Engineer: How does a nanobody grip a largely helical surface where hydrophobic side chains lie among charged and polar ones? The target is a C_GCAxxG_C_C family protein from Thermodesulfobacteriota.

Target sequence: MPVRSAVHSYTNERLNCAQSILKAFKERNDISSDEISAARKLGGGKADNGTCGALHSALRLLDDPEKKESVRKSFVEVAGSEQCREIRAQNLISCLQCVEVAARFLDKTDR

Starting nanobody: QVQLQESGGGLVQPGGSLRLSCAASGTISDFSLRGWYRQAPGKERELVASILFLGTTNYAESVEGRFTISRDNVKNTLYLQMNSLKPEDTAMYYCRDNLSNSWGQGTQVTVSS

Co-folded model of the target and the binder:
Amino acid sequence: MPVRSAVHSYTNERLNCAQSILKAFKERNDISSDEISAARKLGGGKADNGTCGALHSALRLLDDPEKKESVRKSFVEVAGSEQCREIRAQNLISCLQCVEVAARFLDKTDR
Amino acid sequence: QVQLQESGGGLVQPGGSLRLSCAASGTISDFSLRGWYRQAPGKERELVASILFLGTTNYAESVEGRFTISRDNVKNTLYLQMNSLKPEDTAMYYCRDNLSNSWGQGTQVTVSS
């Protein structure tokens, strides 16, 4: 259950939101431990253009541009923005909730 | 389309407790953020608490530690347990489903001595 695993990692394993997504899909997407470690730098809104780290990792794990766009749109509908700064300012959804949302849409989408 | 119906509001003394319920029906998405909002007279509607399918939550600072949001995924029902109620909690409380932008009709909570 990758969605439960992502939430567990963020809550209990000291992984940030980007790392939590990568670890949860490690086996399915053949993700190395080095890649997970490197994603630590993406926490706190440090992903490209201030993108939420959970969303950034989810999009990175998809090959199909149409699937990427679908996940991005669906995430924004729930979170209100793809920008970490805007999500935090609106305070309608927590960082942990962003991990759950990103993981669920990634898991739903076929590769 | 999601239809939402709140219940459980009422009049209670300061320090008291209430439990609100929100029954959901229709086309229910596991991906939607469910939440409780409230609106006091003359104030903007504000988020009180929200929850996702696996139980991840967010709370307004003013209610954290006193209110608990939960959900029953079998009954498709959202709950708000409100403890240590204060006069400032007096408001109309609304249930919302984020993806469908659906709101319930509201249930009044009045905290008064």
């Amino acid at each position: 259950m990758p969605v439960r695993s992502a939430v567990h990692s963020y809550t209990n394993e000291r992984l940030n939101c980007a790392q939590s997504i990568l670890k949860a899909f490690k086996e399915r997407n053949d993700i190395s431990s080095d890649e997970i470690s490197a994603a630590r730098k993406l926490g706190g809104g440090k992903a490209d253009n201030g993108t939420c780290g959970a969303l950034h990792s989810a999009l990175r794990l998809l090959d199909d541009p149409e699937k990427k766009e679908s996940v991005r749109k669906s995430f924004v509908e729930v979170a209100g923005s793809e920008q970490c700064r805007e999500i935090r300012a609106q305070n309608l959804i927590s960082c942990l909730q962003c991990v759950e949302v990103a993981a669920r849409f990634l898991d739903k989408t076929d590769r | 389309q999601v239809q939402l119906q709140e219940s459980g509001g009422g009049l209670v003394q300061p320090g008291g407790s209430l439990r609100l319920s929100c029954a959901a029906s229709g086309t229910i998405s596991d991906f939607s953020l469910r939440g409780w909002y409230r609106q006091a007279p003359g104030k903007e509607r504000e988020l009180v608490a929200s929850i996702l399918f696996l139980g991840t939550t967010n709370y307004a600072e003013s209610v954290e530690g006193r209110f608990t949001i939960s959900r029953d995924n079998v009954k498709n029902t959202l709950y708000l347990q409100m403890n240590s109620l204060k006069p400032e909690d007096t408001a109309m409380y609304y249930c919302r489903d984020n993806l469908s932008n659906s709101w319930g009709q509201g249930t009044q909570v009045t905290v008064s001595s």

Analyst: It has to cover the hydrophobic patches while giving buried polar groups hydrogen-bond partners. All structures and binding outcomes here are a model's predictions, not measurements. Numbering runs sequentially along each chain, with no antibody scheme.

Initially, the binder's CDR2 loop lies across target Gln97, Glu100 and Val101. CDR1 meets target Arg104, Phe105 and Lys108, while CDR3 reaches target Glu77 and Val78. Each candidate is compared with the parent sequence, the best design so far.

Engineer: The first candidate combines D30V, F31W, L54K and L99I. Binder Asp30 forms a salt bridge with target Arg104, Phe31 covers target Arg104, Phe105 and Lys108, Leu54 meets target Val3, Arg4 and Glu100, and Leu99 touches target Glu77 and Val78. What happens?

Analyst: Predicted affinity falls sharply, and no reliable complex emerges. Lysine near target Arg4 might be repelled, but the four effects cannot be separated.

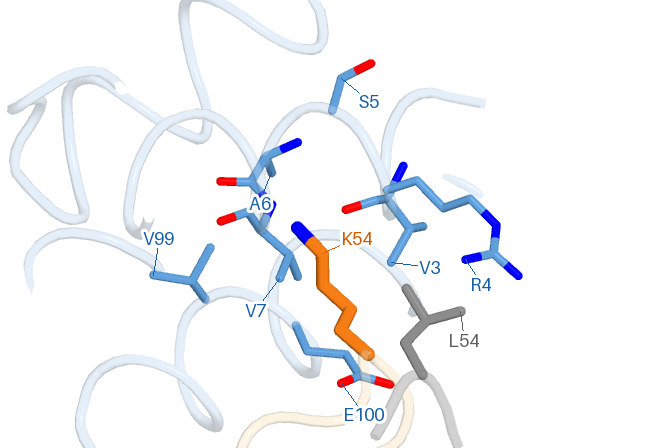
L54K is overlaid on the parent pose near target Val3, Arg4 and Glu100, with the old side chain gray, the new orange and the target blue. The close-ups each come from a single predicted structure, whose polar contacts are dashed; the text follows the consensus of the predictions, so the two can differ.

Engineer: What about L52D? Binder Leu52 rests against target Gln97, Glu100 and Val101.

Analyst: It ranks far worse, with no trustworthy placement. Aspartate probably removes hydrophobic cover from target Val101 while bringing negative charge beside Glu100.

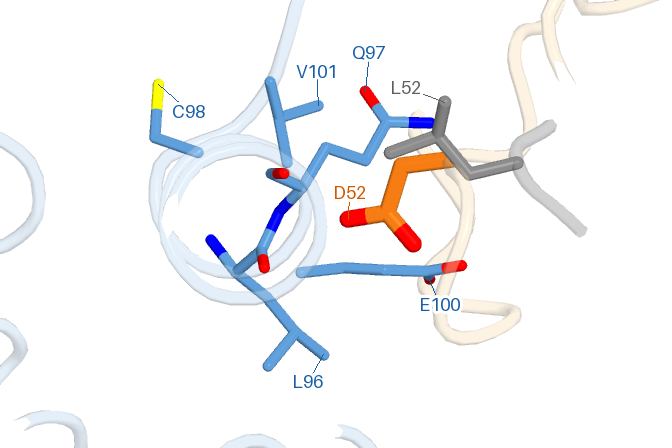
L52D is overlaid on the parent pose beside target Gln97, Glu100 and Val101.

Engineer: And T56F? Binder Thr56 contacts target Val7 and Leu96, and both touches and hydrogen-bonds to Gln97 and Glu100.

Analyst: Computed binding goes down steeply. The binder's position becomes uncertain; the ring may be too bulky for this spot.

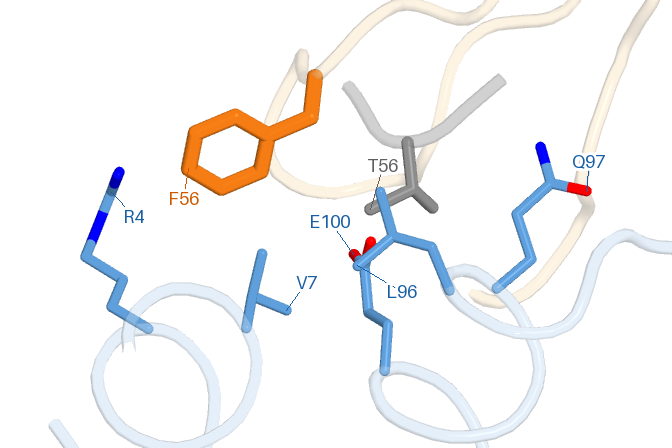
T56F is shown with target Val7, Leu96, Gln97 and Glu100.

Engineer: R34L changes a CDR1 arginine with no persistent target contact. How does it fare?

Analyst: Predicted binding is greatly improved, and this becomes the parent sequence. Leu34 makes no persistent contact either. Binder Asp30 loses its salt bridge to target Arg104, and binder Thr56 stops packing against target Glu100, so the contacts do not explain the gain. Leucine might help the nanobody support its own loops.

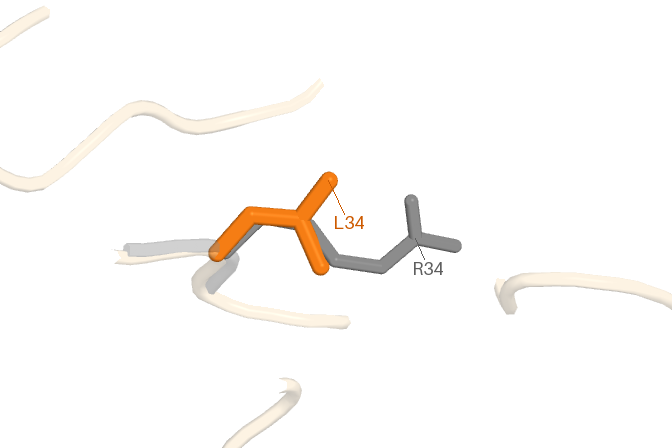
R34L is shown with no target residue near enough to draw.

Engineer: With Leu34 in place, what does L52N do? Binder Leu52 still lies against target Gln97, Glu100 and Val101.

Analyst: That candidate is far inferior by the score and has no dependable pose. Asparagine is neutral, so charge alone cannot explain both replacements here. Lost hydrophobic packing is the likelier common cause.

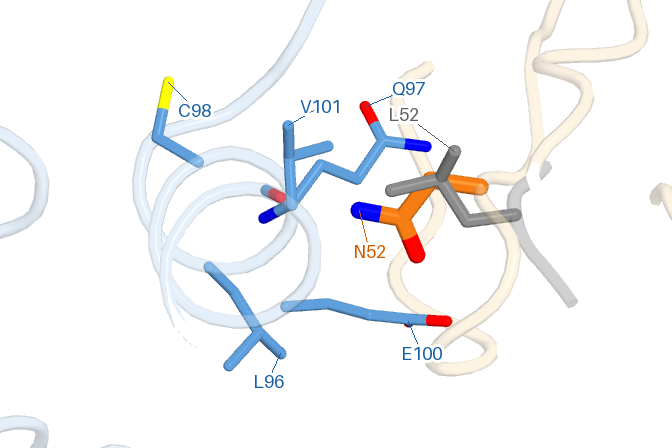
L52N is overlaid on the parent pose near target Gln97, Glu100 and Val101.

Engineer: How about I51W, where the CDR2 isoleucine only grazes target Gln97?

Analyst: Predicted affinity falls a long way, and the complex is poorly defined. This position usually faces into a nanobody's core, so tryptophan may distort the base of the loop.

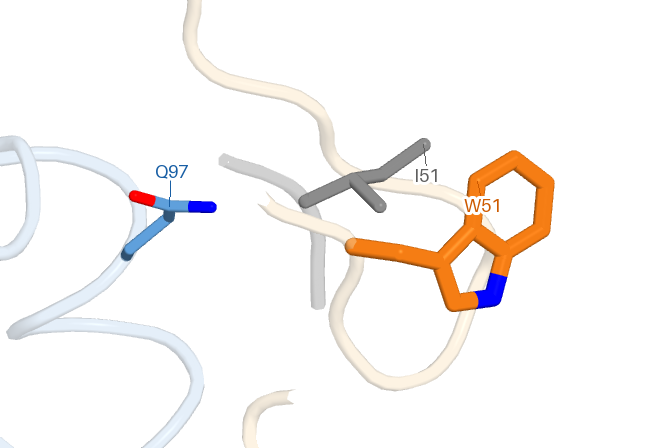
I51W appears beside target Gln97.

Engineer: L52F puts a ring where binder Leu52 meets target Gln97, Glu100 and Val101. What follows?

Analyst: Predicted binding is strongly reduced. Phe52 keeps those partners and adds target Val78 and Ile93. However, binder Leu47 loses target Leu92, and binder Ser50 loses hydrogen bonds to target Leu92 and Gln97. The larger side chain seems to gain contacts by displacing its neighbours.

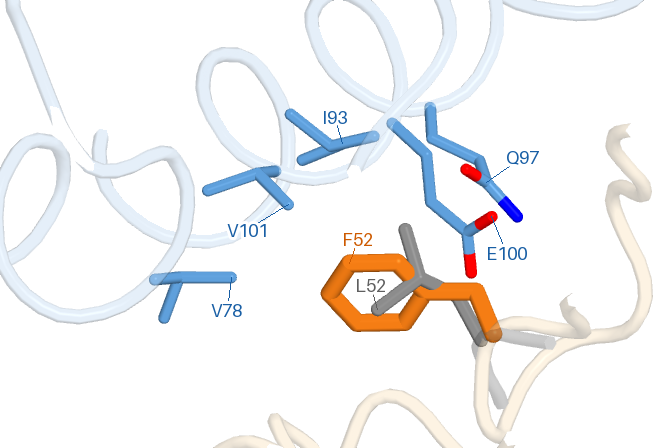
L52F is shown among target Val78, Ile93, Gln97, Glu100 and Val101.

Engineer: What of T56H? Binder Thr56 sits against target Val7, Leu96 and Gln97, with hydrogen bonds to Gln97 and Glu100.

Analyst: It ranks much worse. His56 retains those bonds, and binder Leu33 gains target Ile93. But His56 no longer packs against target Gln97, binder Leu54 leaves target Val3, and the backbones of binder Ser50 and Thr57 lose their bonds to target Gln97 and Ser94. A ring here probably shifts the whole loop.

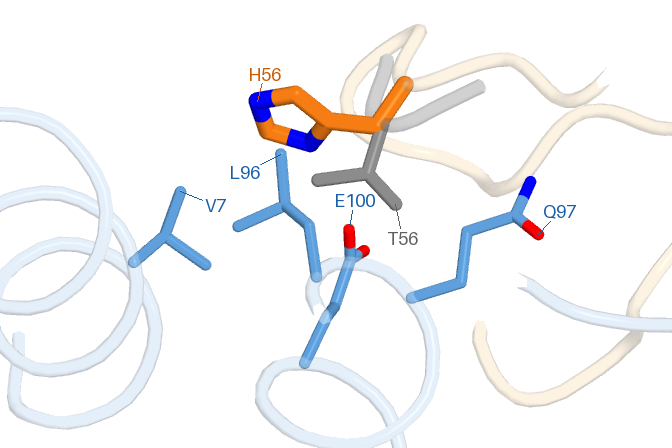
T56H appears with target Val7, Leu96, Gln97 and Glu100.

Engineer: Consider S50Y, I51L, L54E and G55N together in CDR2. Ser50 hydrogen-bonds to target Leu92 and Gln97, and Leu54 contacts target Val3, Arg4 and Glu100. Ile51 and Gly55 just brush target Gln97 and Glu100, respectively.

Analyst: Computed binding goes down heavily, leaving no credible arrangement. Tyrosine could crowd the interface, or glutamate could repel target Glu100, but neither is isolated.

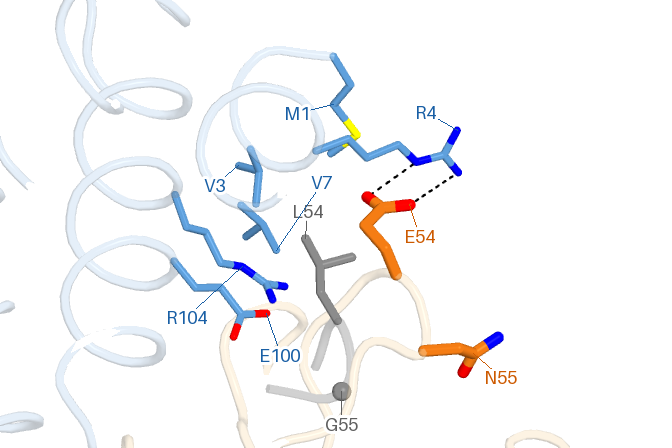
L54E and G55N are shown near target Val3, Arg4, Val7 and Glu100.

Engineer: D30E lengthens binder Asp30, now in only marginal contact with target Arg104. What is the result?

Analyst: Predicted affinity rises, and Glu30 joins the parent sequence. It lies against target Arg104, forming a salt bridge and a hydrogen bond from its own backbone. Binder Asn58 also gains a bond to target Asn91. The extra methylene plausibly gives the acid better reach.

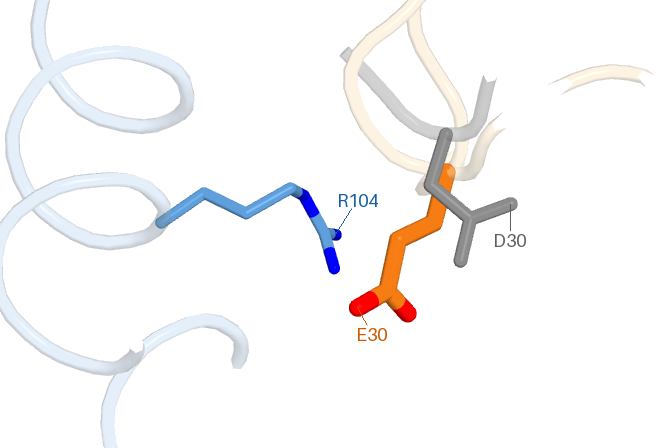
D30E is shown beside target Arg104.

Engineer: And F53G? Binder Phe53 leans on target Arg104, while its backbone hydrogen-bonds to target Glu100.

Analyst: The candidate is inferior by the score. The backbone bond survives, but the packing disappears, and binder Asn58 loses a bond to target Asn91 and contact with Ile93. Glycine probably leaves the arginine less covered and loosens the loop.

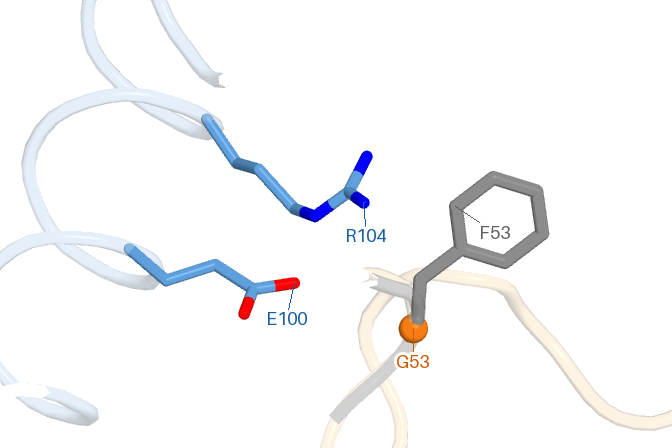
F53G appears with target Glu100 and Arg104.

Engineer: Take F31G, L54V, T56Y and T57Y. Binder Phe31 covers target Arg104, Phe105 and Lys108; Leu54 meets target Val3, Arg4 and Glu100; Thr56 contacts target Val7, Leu96, Gln97 and Glu100; and Thr57's backbone bonds to target Ser94.

Analyst: Predicted binding is reduced by a wide margin, and the new contacts cannot be read reliably. Another ring at 56 and the loss of Phe31 are both plausible causes.

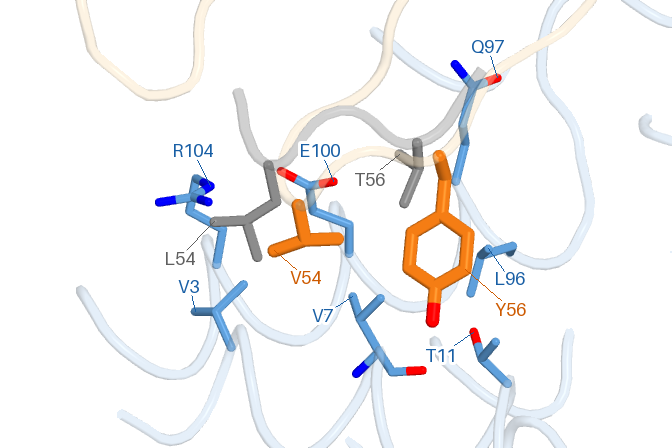
T56Y and L54V are overlaid on the parent pose near target Val3, Val7, Leu96 and Glu100.

Engineer: What does N58T do? In CDR2, Asn58 hydrogen-bonds to target Asn91, including its backbone, and touches Ile93 and Ser94.

Analyst: Computed binding goes down. Thr58 bonds to target Ser94 and Gln97 instead. These new bonds apparently do not make up for asparagine's reach to target Asn91 and its packing along that loop.

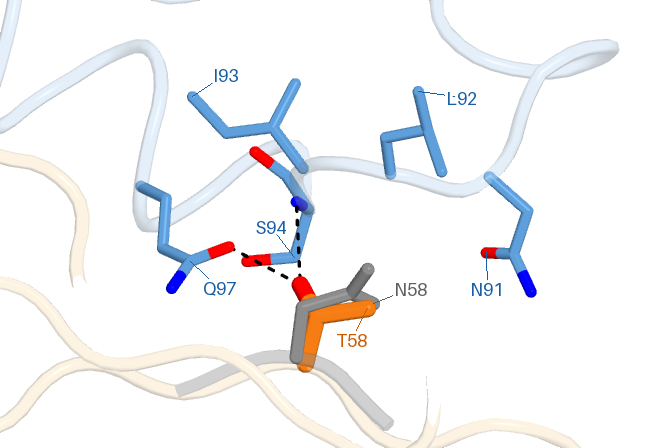
N58T is shown with target Asn91, Ile93, Ser94 and Gln97.

Engineer: How do S29D, E30D, F53V and L54I fare together? Binder Ser29 has no lasting contact, Glu30 pairs with target Arg104, Phe53 meets target Glu100 and Arg104, and Leu54 touches target Val3, Arg4 and Glu100.

Analyst: The combination ranks worse. Asp29 stays unengaged, while Asp30 and Val53 hardly reach the target. Ile54 trades target Val3 for Val7, and binder Leu99 gains target Val78. Thinner contact around target Arg104 is a reasonable explanation, though no single change can be blamed.

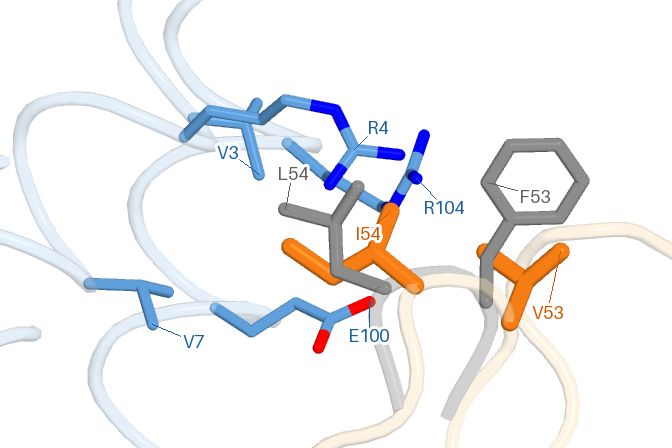
L54I and F53V appear near target Val3, Arg4, Val7, Glu100 and Arg104.

Engineer: F53H swaps the binder ring that rests on target Arg104, next to the backbone bond with Glu100. What happens?

Analyst: Predicted binding is essentially unchanged, so the parent sequence stays. His53 preserves both interactions, suggesting that a more polar side chain can do this job.

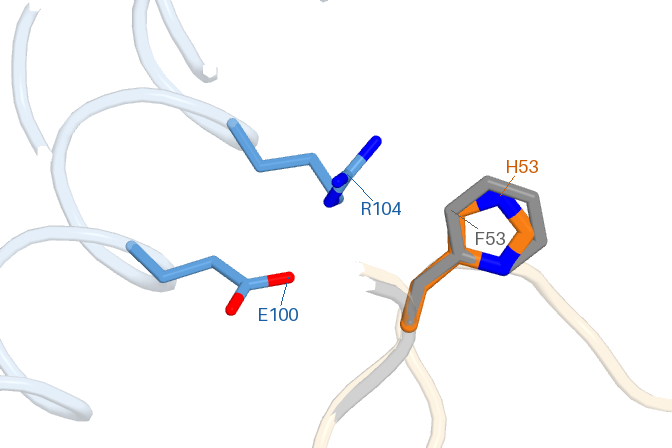
F53H is shown beside target Glu100 and Arg104.

Engineer: And F53E, starting from those same contacts with target Glu100 and Arg104?

Analyst: It ranks about level, and Phe53 is retained. Glu53 replaces the earlier interactions with a salt bridge to target Arg104, while binder Ser50 loses its bond to the target Leu92 backbone. The gain and losses may cancel.

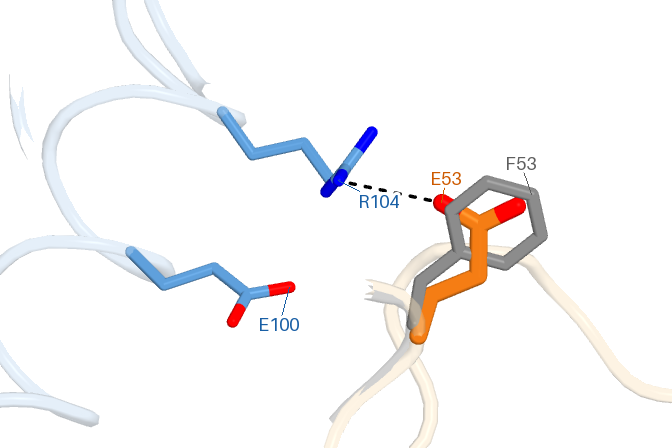
F53E appears alongside target Glu100 and Arg104.

Engineer: What about F53Q, T56I, T57P and N98T? Binder Phe53 meets target Glu100 and Arg104, and Thr56 contacts target Val7, Leu96, Gln97 and Glu100. Thr57's backbone bonds to target Ser94, and Asn98, in CDR3, bonds to the target Glu77 backbone.

Analyst: This candidate is superior by the score, and all four changes are kept. Gln53 preserves phenylalanine's contacts. Ile56 keeps threonine's packing and backbone bond, without the bond to target Glu100. Pro57 and Thr98 make only faint contact. Binder Leu99 gains target Val78, while binder Glu30 loses its salt bridge, Leu54 loses target Val3, and Asn58 loses target Ile93.

These contacts do not readily explain the gain. Isoleucine may suit the hydrophobic patch and proline may stiffen the loop, but the credit belongs to the set.

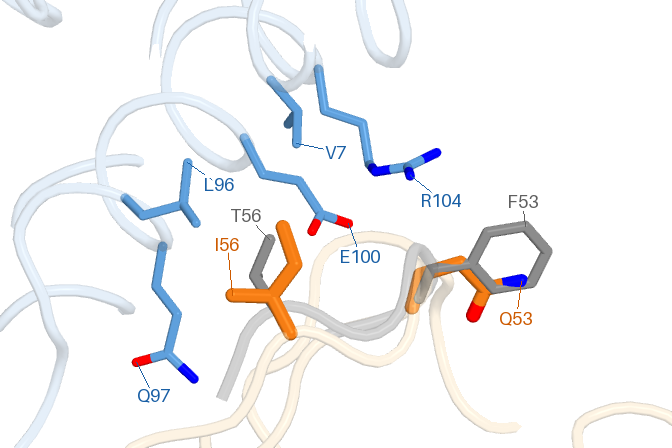
T56I and F53Q are shown with target Val7, Leu96, Gln97, Glu100 and Arg104.

Engineer: Which design is best overall?

Analyst: The one carrying D30E, R34L, F53Q, T56I, T57P and N98T. It ranks far better than the start, with a confidently predicted interface.

Final sequence: QVQLQESGGGLVQPGGSLRLSCAASGTISEFSLLGWYRQAPGKERELVASILQLGIPNYAESVEGRFTISRDNVKNTLYLQMNSLKPEDTAMYYCRDTLSNSWGQGTQVTVSS

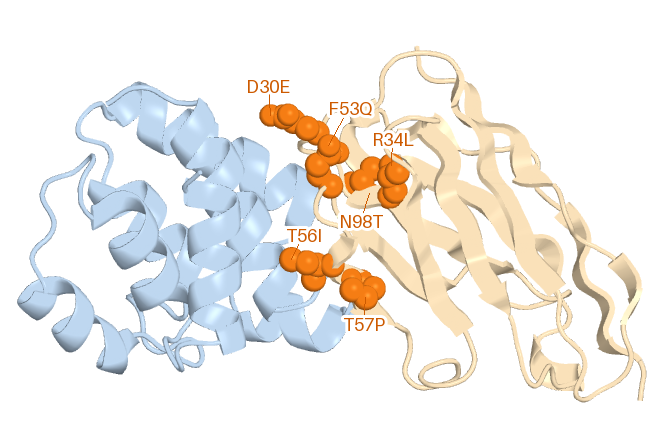
The whole final complex shows the target in pale blue, the binder in pale orange and the side chains changed from the start as orange spheres.

Engineer: So what does this target want from a binder?

Analyst: The predictions favor a closely fitted CDR2 over target Gln97, Glu100 and Val101. Binder position 52 prefers leucine to the acidic, polar and aromatic alternatives tried. Position 56 accommodates branched threonine or isoleucine against target Val7 and Leu96. Position 53 is more permissive, apparently needing a side chain that reaches target Arg104. The backbones of binder residues 50, 53, 54 and 56 bond to target Gln97 or Glu100, while binder Ser50 and Asn58 bond to the target loop at Leu92 and Asn91.

Around this centre, the best design keeps hydrophobic binder residues: Phe31 against target Arg104, Phe105 and Lys108, and leucines at 33, 47, 54 and 99, though none is changed alone. The predictions also favor leucine at 34, despite its lack of steady contact, and glutamate over aspartate at 30, although the salt bridge does not persist. They argue against rings at 52 or 56, polar groups at 52, tryptophan at 51, glycine at 53 and threonine at 58.